# Changing a minibinder against yeast Cdc73

The target is cell division control protein 73 (Cdc73) from Saccharomyces cerevisiae.

Target sequence: GIDPFTSSGGPRKDPIILIPSAASSILTVANIKQFLLESKYVNPRNLPSVPNGLVNIEKNFERISRPIRFIIVDNTRMFTKPEYWDRVVAIFTTGHTWQFNNYQWNSPQELFQRCKGYYFHFAGDSVPQHVQQWNVEKVELDKNKRFKDVEVVRYFWHSLEKELISRGYR

Starting binder: GLTPAEVAELKAQIAALEVIVAVLIELMYDTEDIIYAAEDALAADPGNKKAQKQLKKSQKELKKLMKKFNKTEGKIIKILKKLMQ

In silico complex, binder last:
Amino acid sequence: GIDPFTSSGGPRKDPIILIPSAASSILTVANIKQFLLESKYVNPRNLPSVPNGLVNIEKNFERISRPIRFIIVDNTRMFTKPEYWDRVVAIFTTGHTWQFNNYQWNSPQELFQRCKGYYFHFAGDSVPQHVQQWNVEKVELDKNKRFKDVEVVRYFWHSLEKELISRGYR
Amino acid sequence: GLTPAEVAELKAQIAALEVIVAVLIELMYDTEDIIYAAEDALAADPGNKKAQKQLKKSQKELKKLMKKFNKTEGKIIKILKKLMQ
């Protein structure tokens, strides 16, 4: 089989991060691993495409005893079981509702009460008014100053650690 | 199970469908931006008839694009299920 969501037998199944599949998104499967693990943003147009829209990363957290392996996907094609939605610990959004069309909860109001949402944007770009109303964390990146990426990524991991602990990851 | 040639053909079919999906995603992205711009214009001036017409037209277009997207995704999902066997 080719079921990418099979867990390797830890006490909790590997958590899932859903991100957008738009070429114009600032974070895609092409750049997300380098951004989250090396704290270095690279324009995804400068990177090769990632087949199947899936990457894996591993992260150690100060307050969680074992490394956490994340499955990061830009689509829900393989969400064949309802319990996969329980494993979604973060959703990144571009502020467009078509992204949620095939999600288990397909309105932003319902979705972001159940799943932790993040809206990444560059400094100087306004946050659209409808996004300001959504229950999502608005996370600002500097367009040019790459040395600032480390604080953005540190903020993200701290926020996600809290979410993981609240979901029972130890 | 599937032969290596059959696996390669199914993967090629997915790649072609993913090109179509990528185009549809960008069209939906652009169409929804037009919707939000029209909604902002109507918030500022509810009697703006040009914005009212644009909003209705773009909402209809977005629904049409979403139907095409869902159909294309469905084709990809069928192929993936074959590869999982």

All structures here are computed, and every statement about binding comes from a prediction, with nothing measured.

## Round 1: p.Glu73Lys

The change p.Glu73Lys brings a predicted loss. Glu73, in the binder's second helix, lies against target Arg77 and forms a salt bridge with it. Lysine puts a positive charge near that arginine, and the binder docks differently, with Lys73 against target Pro51. Trading attraction for repulsion probably explains the loss, and the starting design remains the incumbent.

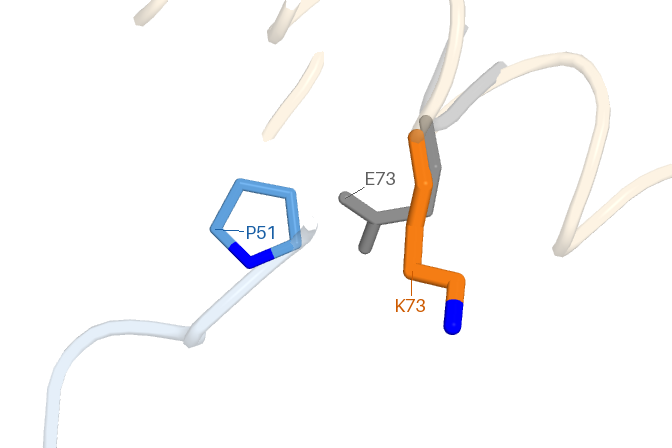
The p.Glu73Lys change near target Pro51, with the designs superimposed, the old side chain gray, the new one orange and target residues blue. These views use one predicted model apiece and draw its polar contacts as dashes; the text follows the consensus of the predictions, so the two can differ.

## Round 2: p.Tyr36Asn/p.Phe69Tyr/p.Leu83Gln

With p.Tyr36Asn/p.Phe69Tyr/p.Leu83Gln, predicted affinity is higher. In the first helix, Asn36 keeps the tyrosine's contact with target His130. In the second, Phe69 only grazes target Asn102, whereas Tyr69 rests on target Trp98, and Gln83 gives up the leucine's faint contact with target Ile2. Binder Tyr29 also gains a hydrogen bond to target Thr94, while binder Glu26 stops packing against target Ala23.

The aromatic contact with Trp98 may help, but no single change can be credited. All three enter the new incumbent.

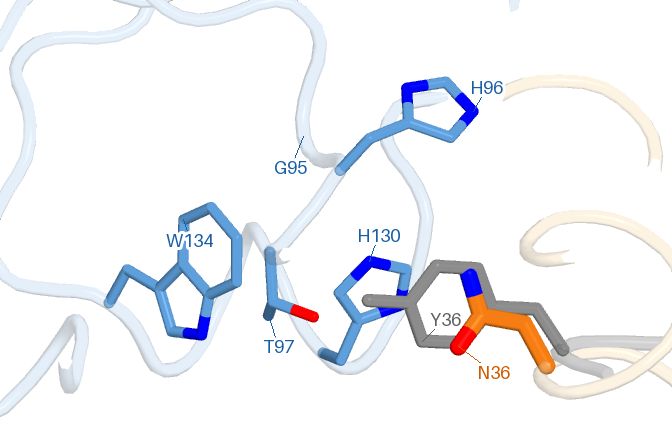
The p.Tyr36Asn change with target Gly95, His96, Thr97, His130 and Trp134.

## Round 3: p.Glu18Asn/p.Met28Pro/p.Glu73Arg

The variant p.Glu18Asn/p.Met28Pro/p.Glu73Arg scores far below the incumbent and is dropped. No reliable placement emerges, so only the old contacts can guide us. Binder Glu18 and Glu73 both form salt bridges with target Arg77, and Met28 leans on target Trp98. The variant removes both acids, adds a positive charge and puts proline, which lacks a backbone amide hydrogen, inside the first helix. Any of these could hurt.

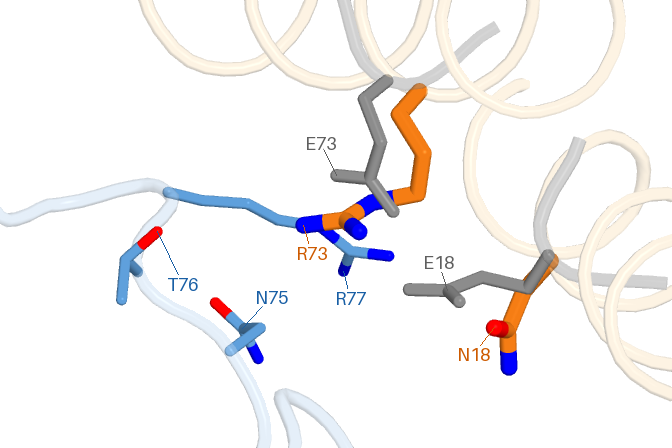
The p.Glu73Arg and p.Glu18Asn changes, superimposed on the earlier complex, with target Asn75, Thr76 and Arg77.

## Round 4: p.Glu26Gln

Predicted affinity is about level after p.Glu26Gln. Glu26, in the first helix, hydrogen-bonds to target Ser24 and to the backbone of Ala23. Glutamine keeps the Ser24 bond and moves its backbone contact to that serine too. This target loop seems to need a polar partner, with charge optional. The incumbent keeps Glu26.

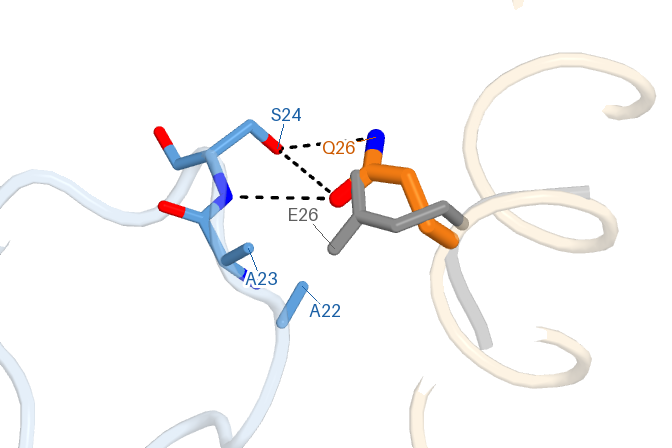
The p.Glu26Gln change with target Ala22, Ala23 and Ser24.

## Round 5: p.Ile25Leu

A large predicted loss follows p.Ile25Leu. Ile25, in the first helix, nestles against target Ser21, Ala22 and Trp98, while the leucine variant cannot be placed with confidence. The two side chains are equal in size but branch at different carbons, so shape may matter here, though the contacts cannot explain so large a drop. Ile25 stays.

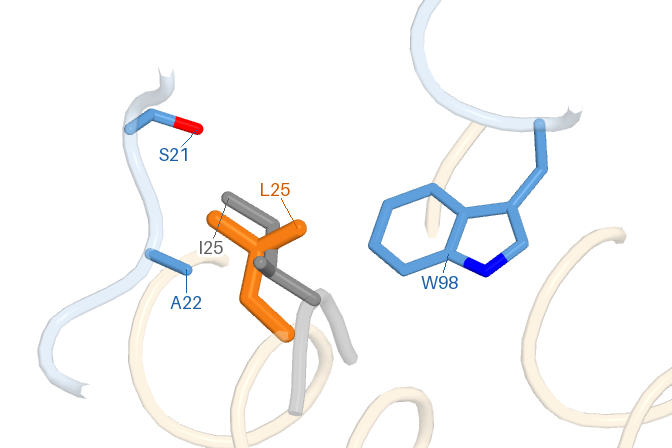
The p.Ile25Leu change with target Ser21, Ala22 and Trp98.

## Round 6: p.Ile34Glu

The p.Ile34Glu variant scores about the same as the incumbent. Neither side chain makes lasting contact with the target from this spot in the first helix, which probably explains why even a new charge matters so little. The change is not kept.

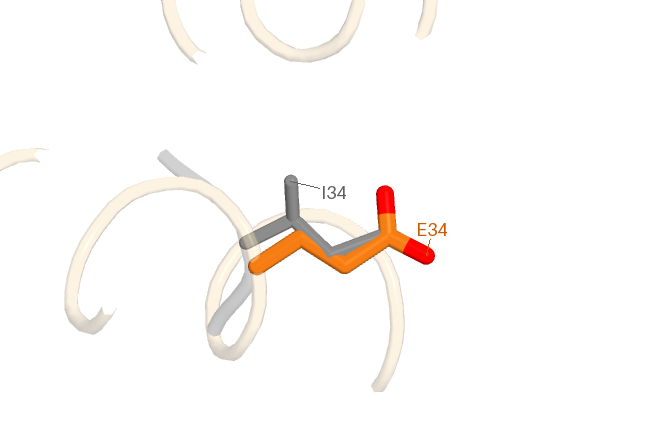
The p.Ile34Glu change, with no target residue near enough to be drawn.

## Round 7: p.Glu32Ile

Predicted affinity is lower with p.Glu32Ile. Glu32, in the first helix, lies against target His96 and Thr97, and hydrogen-bonds to the Thr97 side chain and the backbone of Thr97 and Trp98. A carboxylate is well suited to gathering such donors, and isoleucine's side chain can accept no hydrogen bonds. The binder shifts, leaving Ile32 on target Phe5. The incumbent retains Glu32.

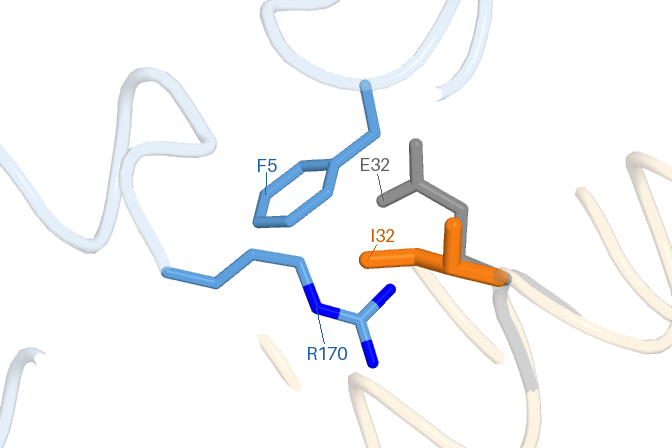
The p.Glu32Ile change, with the designs superimposed, near target Phe5 and Arg170.

## Round 8: p.Asn36Phe

The change p.Asn36Phe gives a large predicted gain. Where binder Asn36 reaches only target His130, phenylalanine covers Gly95, His96 and His130. Binder Glu26 packs on target Ala23 again, and binder Tyr29 gains contact with target Ser24 while losing its hydrogen bond to Thr94.

A broad, nonpolar ring plausibly suits the flat histidine rings and the exposed backbone at glycine. The original tyrosine packed only on His130, so aromatic character may not be the whole explanation. Phe36 joins the incumbent.

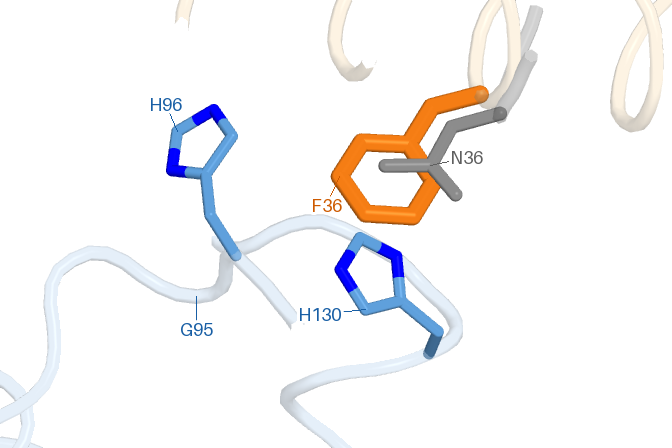
The p.Asn36Phe change with target Gly95, His96 and His130.

## Round 9: p.Ile25Leu/p.Tyr29His/p.Leu80Asp

Combining p.Ile25Leu/p.Tyr29His/p.Leu80Asp makes predicted affinity much lower. The binder sits differently, and Leu25 merely brushes target Asp125. Binder Tyr29 spans target Ala22, Ser24, Thr94, His96 and Trp98, whereas His29 holds only His96, by packing and a hydrogen bond. In the second helix, Asp80 loses the leucine's contacts with target Arg77 and Met78. Round 5 makes Leu25 a suspect, but the others may contribute. None is kept.

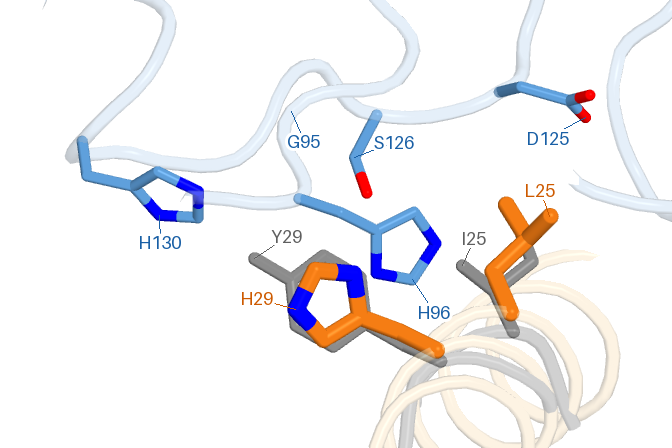
The p.Tyr29His and p.Ile25Leu changes, with the designs superimposed, near target Gly95, His96, Asp125, Ser126 and His130.

## Round 10: p.Glu32Val

With p.Glu32Val, the design scores far below the incumbent. The glutamate's hydrogen bonds to target Thr97 and Trp98 vanish, and Val32 ends up against target Gly168 in another docking arrangement. As in round 7, a nonpolar side chain seems unable to replace this polar anchor, so Glu32 stays.

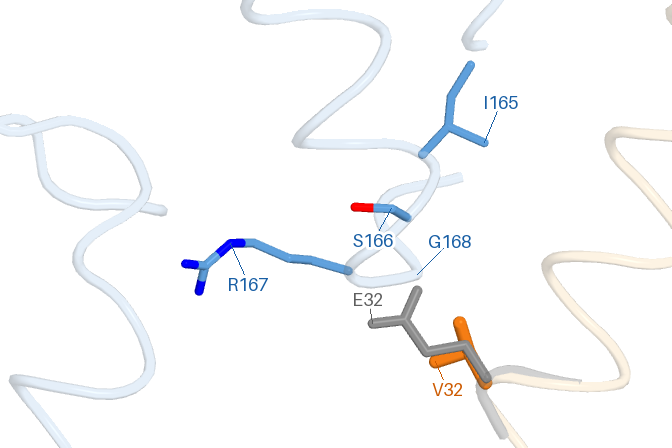
The p.Glu32Val change, with the designs superimposed, near target Ile165, Ser166, Arg167 and Gly168.

## Round 11: p.Tyr29Asn

The p.Tyr29Asn variant scores above the incumbent. In the first helix, the tyrosine's wide footprint gives way to a compact one: Asn29 hydrogen-bonds to target His96 and Trp98, adds a bond to His96 from its own backbone, and packs against that histidine. Binder Leu62 now rests on Trp98, as does Tyr69, whose contact had lapsed. Binder Ile25 and Glu26 stop packing on target Ser21 and Ala23 respectively, and binder Asn70 loses its bond to target Asn101.

Well-placed hydrogen bonds appear to be worth more here than bulk. This variant becomes the incumbent.

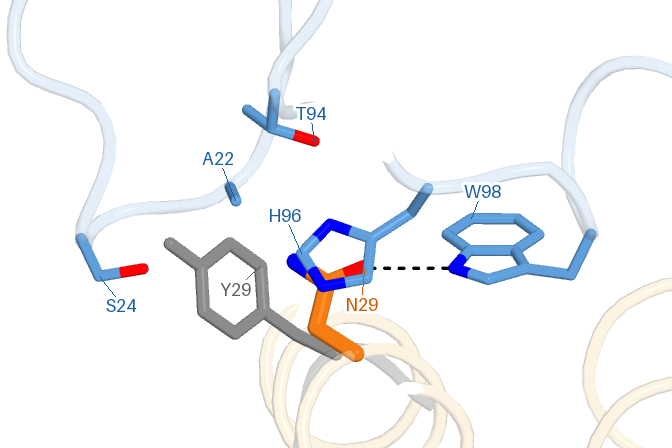
The p.Tyr29Asn change with target Ala22, Ser24, Thr94, His96 and Trp98.

## Round 12: p.Ile25Val/p.Glu26Tyr/p.Glu32Lys

For p.Ile25Val/p.Glu26Tyr/p.Glu32Lys, the predicted loss is large. The binder relocates: Val25 meets target Arg63 instead of Ala22 and Trp98, Tyr26 loses the bonds to target Ala23 and Ser24, and Lys32 lands on target Phe5 and Arg170. Lysine cannot accept the hydrogen bonds that Glu32 does, a likely cause that this combination cannot isolate. The incumbent stands.

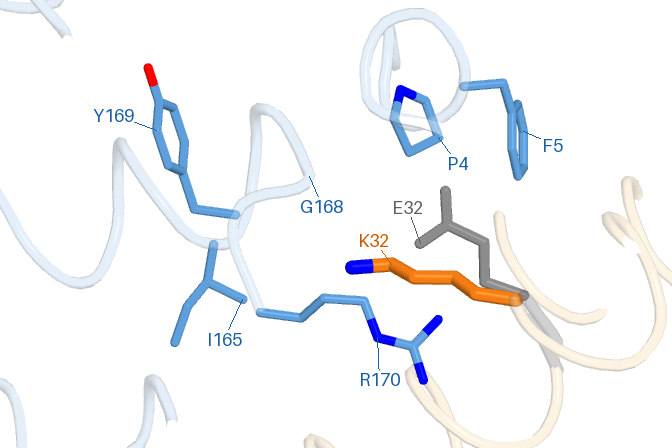
The p.Glu32Lys change, with the designs superimposed, near target Pro4, Phe5, Ile165, Gly168, Tyr169 and Arg170.

## Round 13: p.Glu18Leu

The change p.Glu18Leu leaves predicted affinity essentially unchanged. The first helix's salt bridge to target Arg77 is replaced by glancing contacts with target Pro51 and Arg77. That bridge thus looks dispensable, perhaps because binder Glu73 still pairs with the arginine. Glu18 remains in the incumbent.

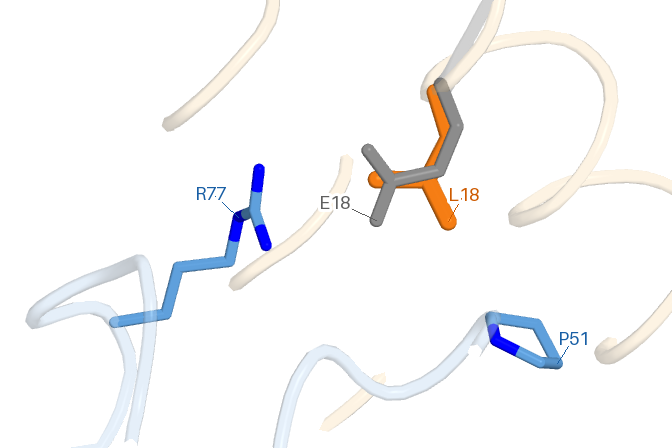
The p.Glu18Leu change with target Pro51 and Arg77.

## Round 14: p.Val21Tyr/p.Ile25Leu/p.Glu73Trp

The variant p.Val21Tyr/p.Ile25Leu/p.Glu73Trp scores below the incumbent and is set aside. Tyr21, in the first helix, presses on target Arg77, which valine scarcely reaches. Trp73 covers target Arg77 and Asn102 but forfeits the salt bridge. Leu25 contacts target Ser21, Ala22 and Trp98, so leucine can fit the site in this setting. Binder Asn29 gains packing on Trp98, while binder Leu62 loses it and binder Asn70 loses a hydrogen bond to Asn102.

The added rings apparently fail to repay what is lost, though the three effects cannot be separated.

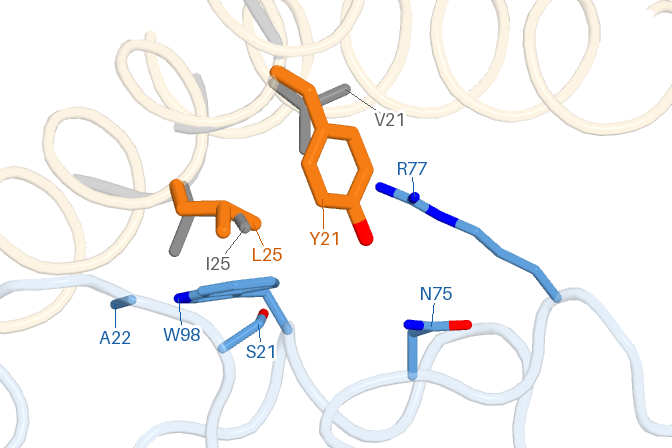
The p.Ile25Leu and p.Val21Tyr changes with target Ser21, Ala22, Asn75, Arg77 and Trp98.

## Round 15: p.Met66Phe

There is no clear predicted gain or loss from p.Met66Phe. Met66, in the second helix, lies on target Trp98 and Asn101, and phenylalanine keeps both contacts while adding Asn102. Either large nonpolar side chain seems adequate, and the incumbent keeps methionine.

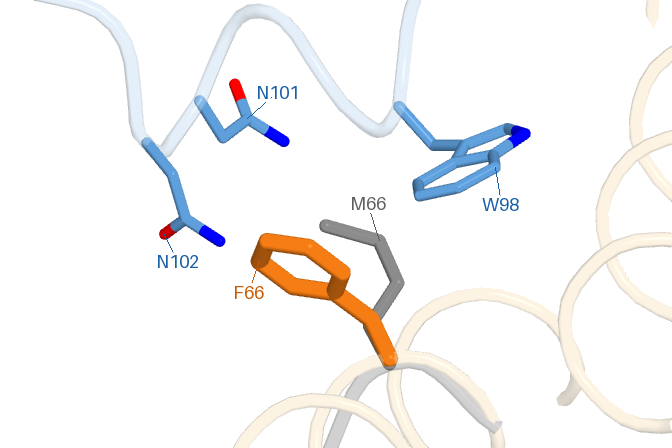
The p.Met66Phe change with target Trp98, Asn101 and Asn102.

## Round 16: p.Glu18Arg/p.Ile25Arg/p.Phe36Leu

Predicted affinity is lower for p.Glu18Arg/p.Ile25Arg/p.Phe36Leu. Arg18 trades the salt bridge for packing and a hydrogen bond at the backbone of target Pro51. Arg25 leaves target Ala22, bonds to Ser21 and lies against Ser21 and Trp98. Both bring positive charge close to target Arg77. Leu36 keeps target His130 but lets go of His96. Binder Glu26 and Asn29 gain packing on target Ala23 and Trp98 respectively, and binder Leu62 loses Trp98.

Repulsion and the missing ring could both contribute. The incumbent is unchanged.

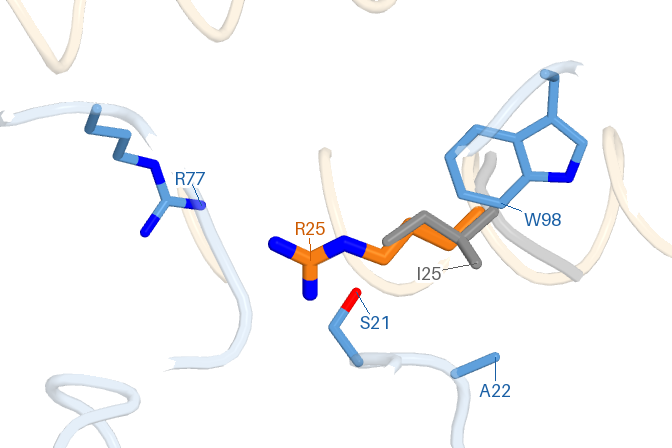
The p.Ile25Arg change with target Ser21, Ala22, Arg77 and Trp98.

## The final design

The best design is the incumbent from round 11, carrying p.Tyr29Asn/p.Tyr36Phe/p.Phe69Tyr/p.Leu83Gln. It scores far above the starting binder, and its interface is predicted with confidence.

Final binder: GLTPAEVAELKAQIAALEVIVAVLIELMNDTEDIIFAAEDALAADPGNKKAQKQLKKSQKELKKLMKKYNKTEGKIIKILKKQMQ

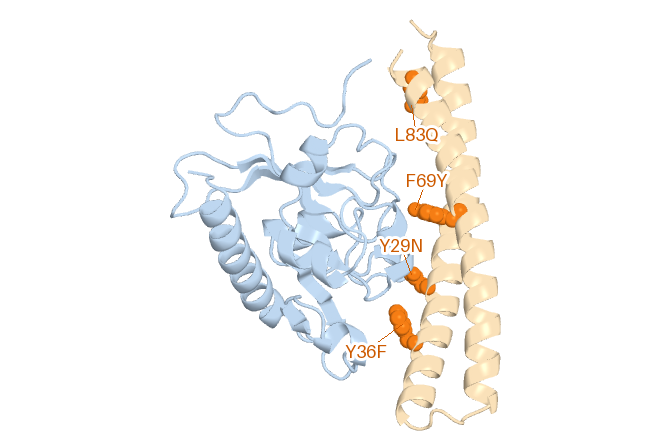
The whole final complex, with the target pale blue, the binder pale orange and side chains that differ from the start as orange spheres.

## What the predictions favor

Around target His96, Thr97 and Trp98, the predictions favor hydrogen-bonding side chains on the binder: glutamate at 32 and a compact asparagine at 29, with Asp33 also bonding to His96. Phenylalanine is favored at binder position 36, across target His96 and His130.

Target Trp98 is surrounded by binder Ile25, Met28, Leu62, Met66 and Tyr69. Position 66 takes methionine or phenylalanine, while isoleucine is the safest choice at 25. Binder position 26 can meet target Ser24 with glutamate or glutamine.

At target Arg77, the predictions favor binder Glu73. Binder Ile76, Ile77 and Leu80 pack alongside, though none is tested alone. The acid at binder position 18 appears optional, and position 34 tolerates a charge.

The designs with lower predicted affinity warn against replacing Glu32 or Ile25, bringing positive charge near target Arg77 and, on general chemical grounds, putting proline within a helix.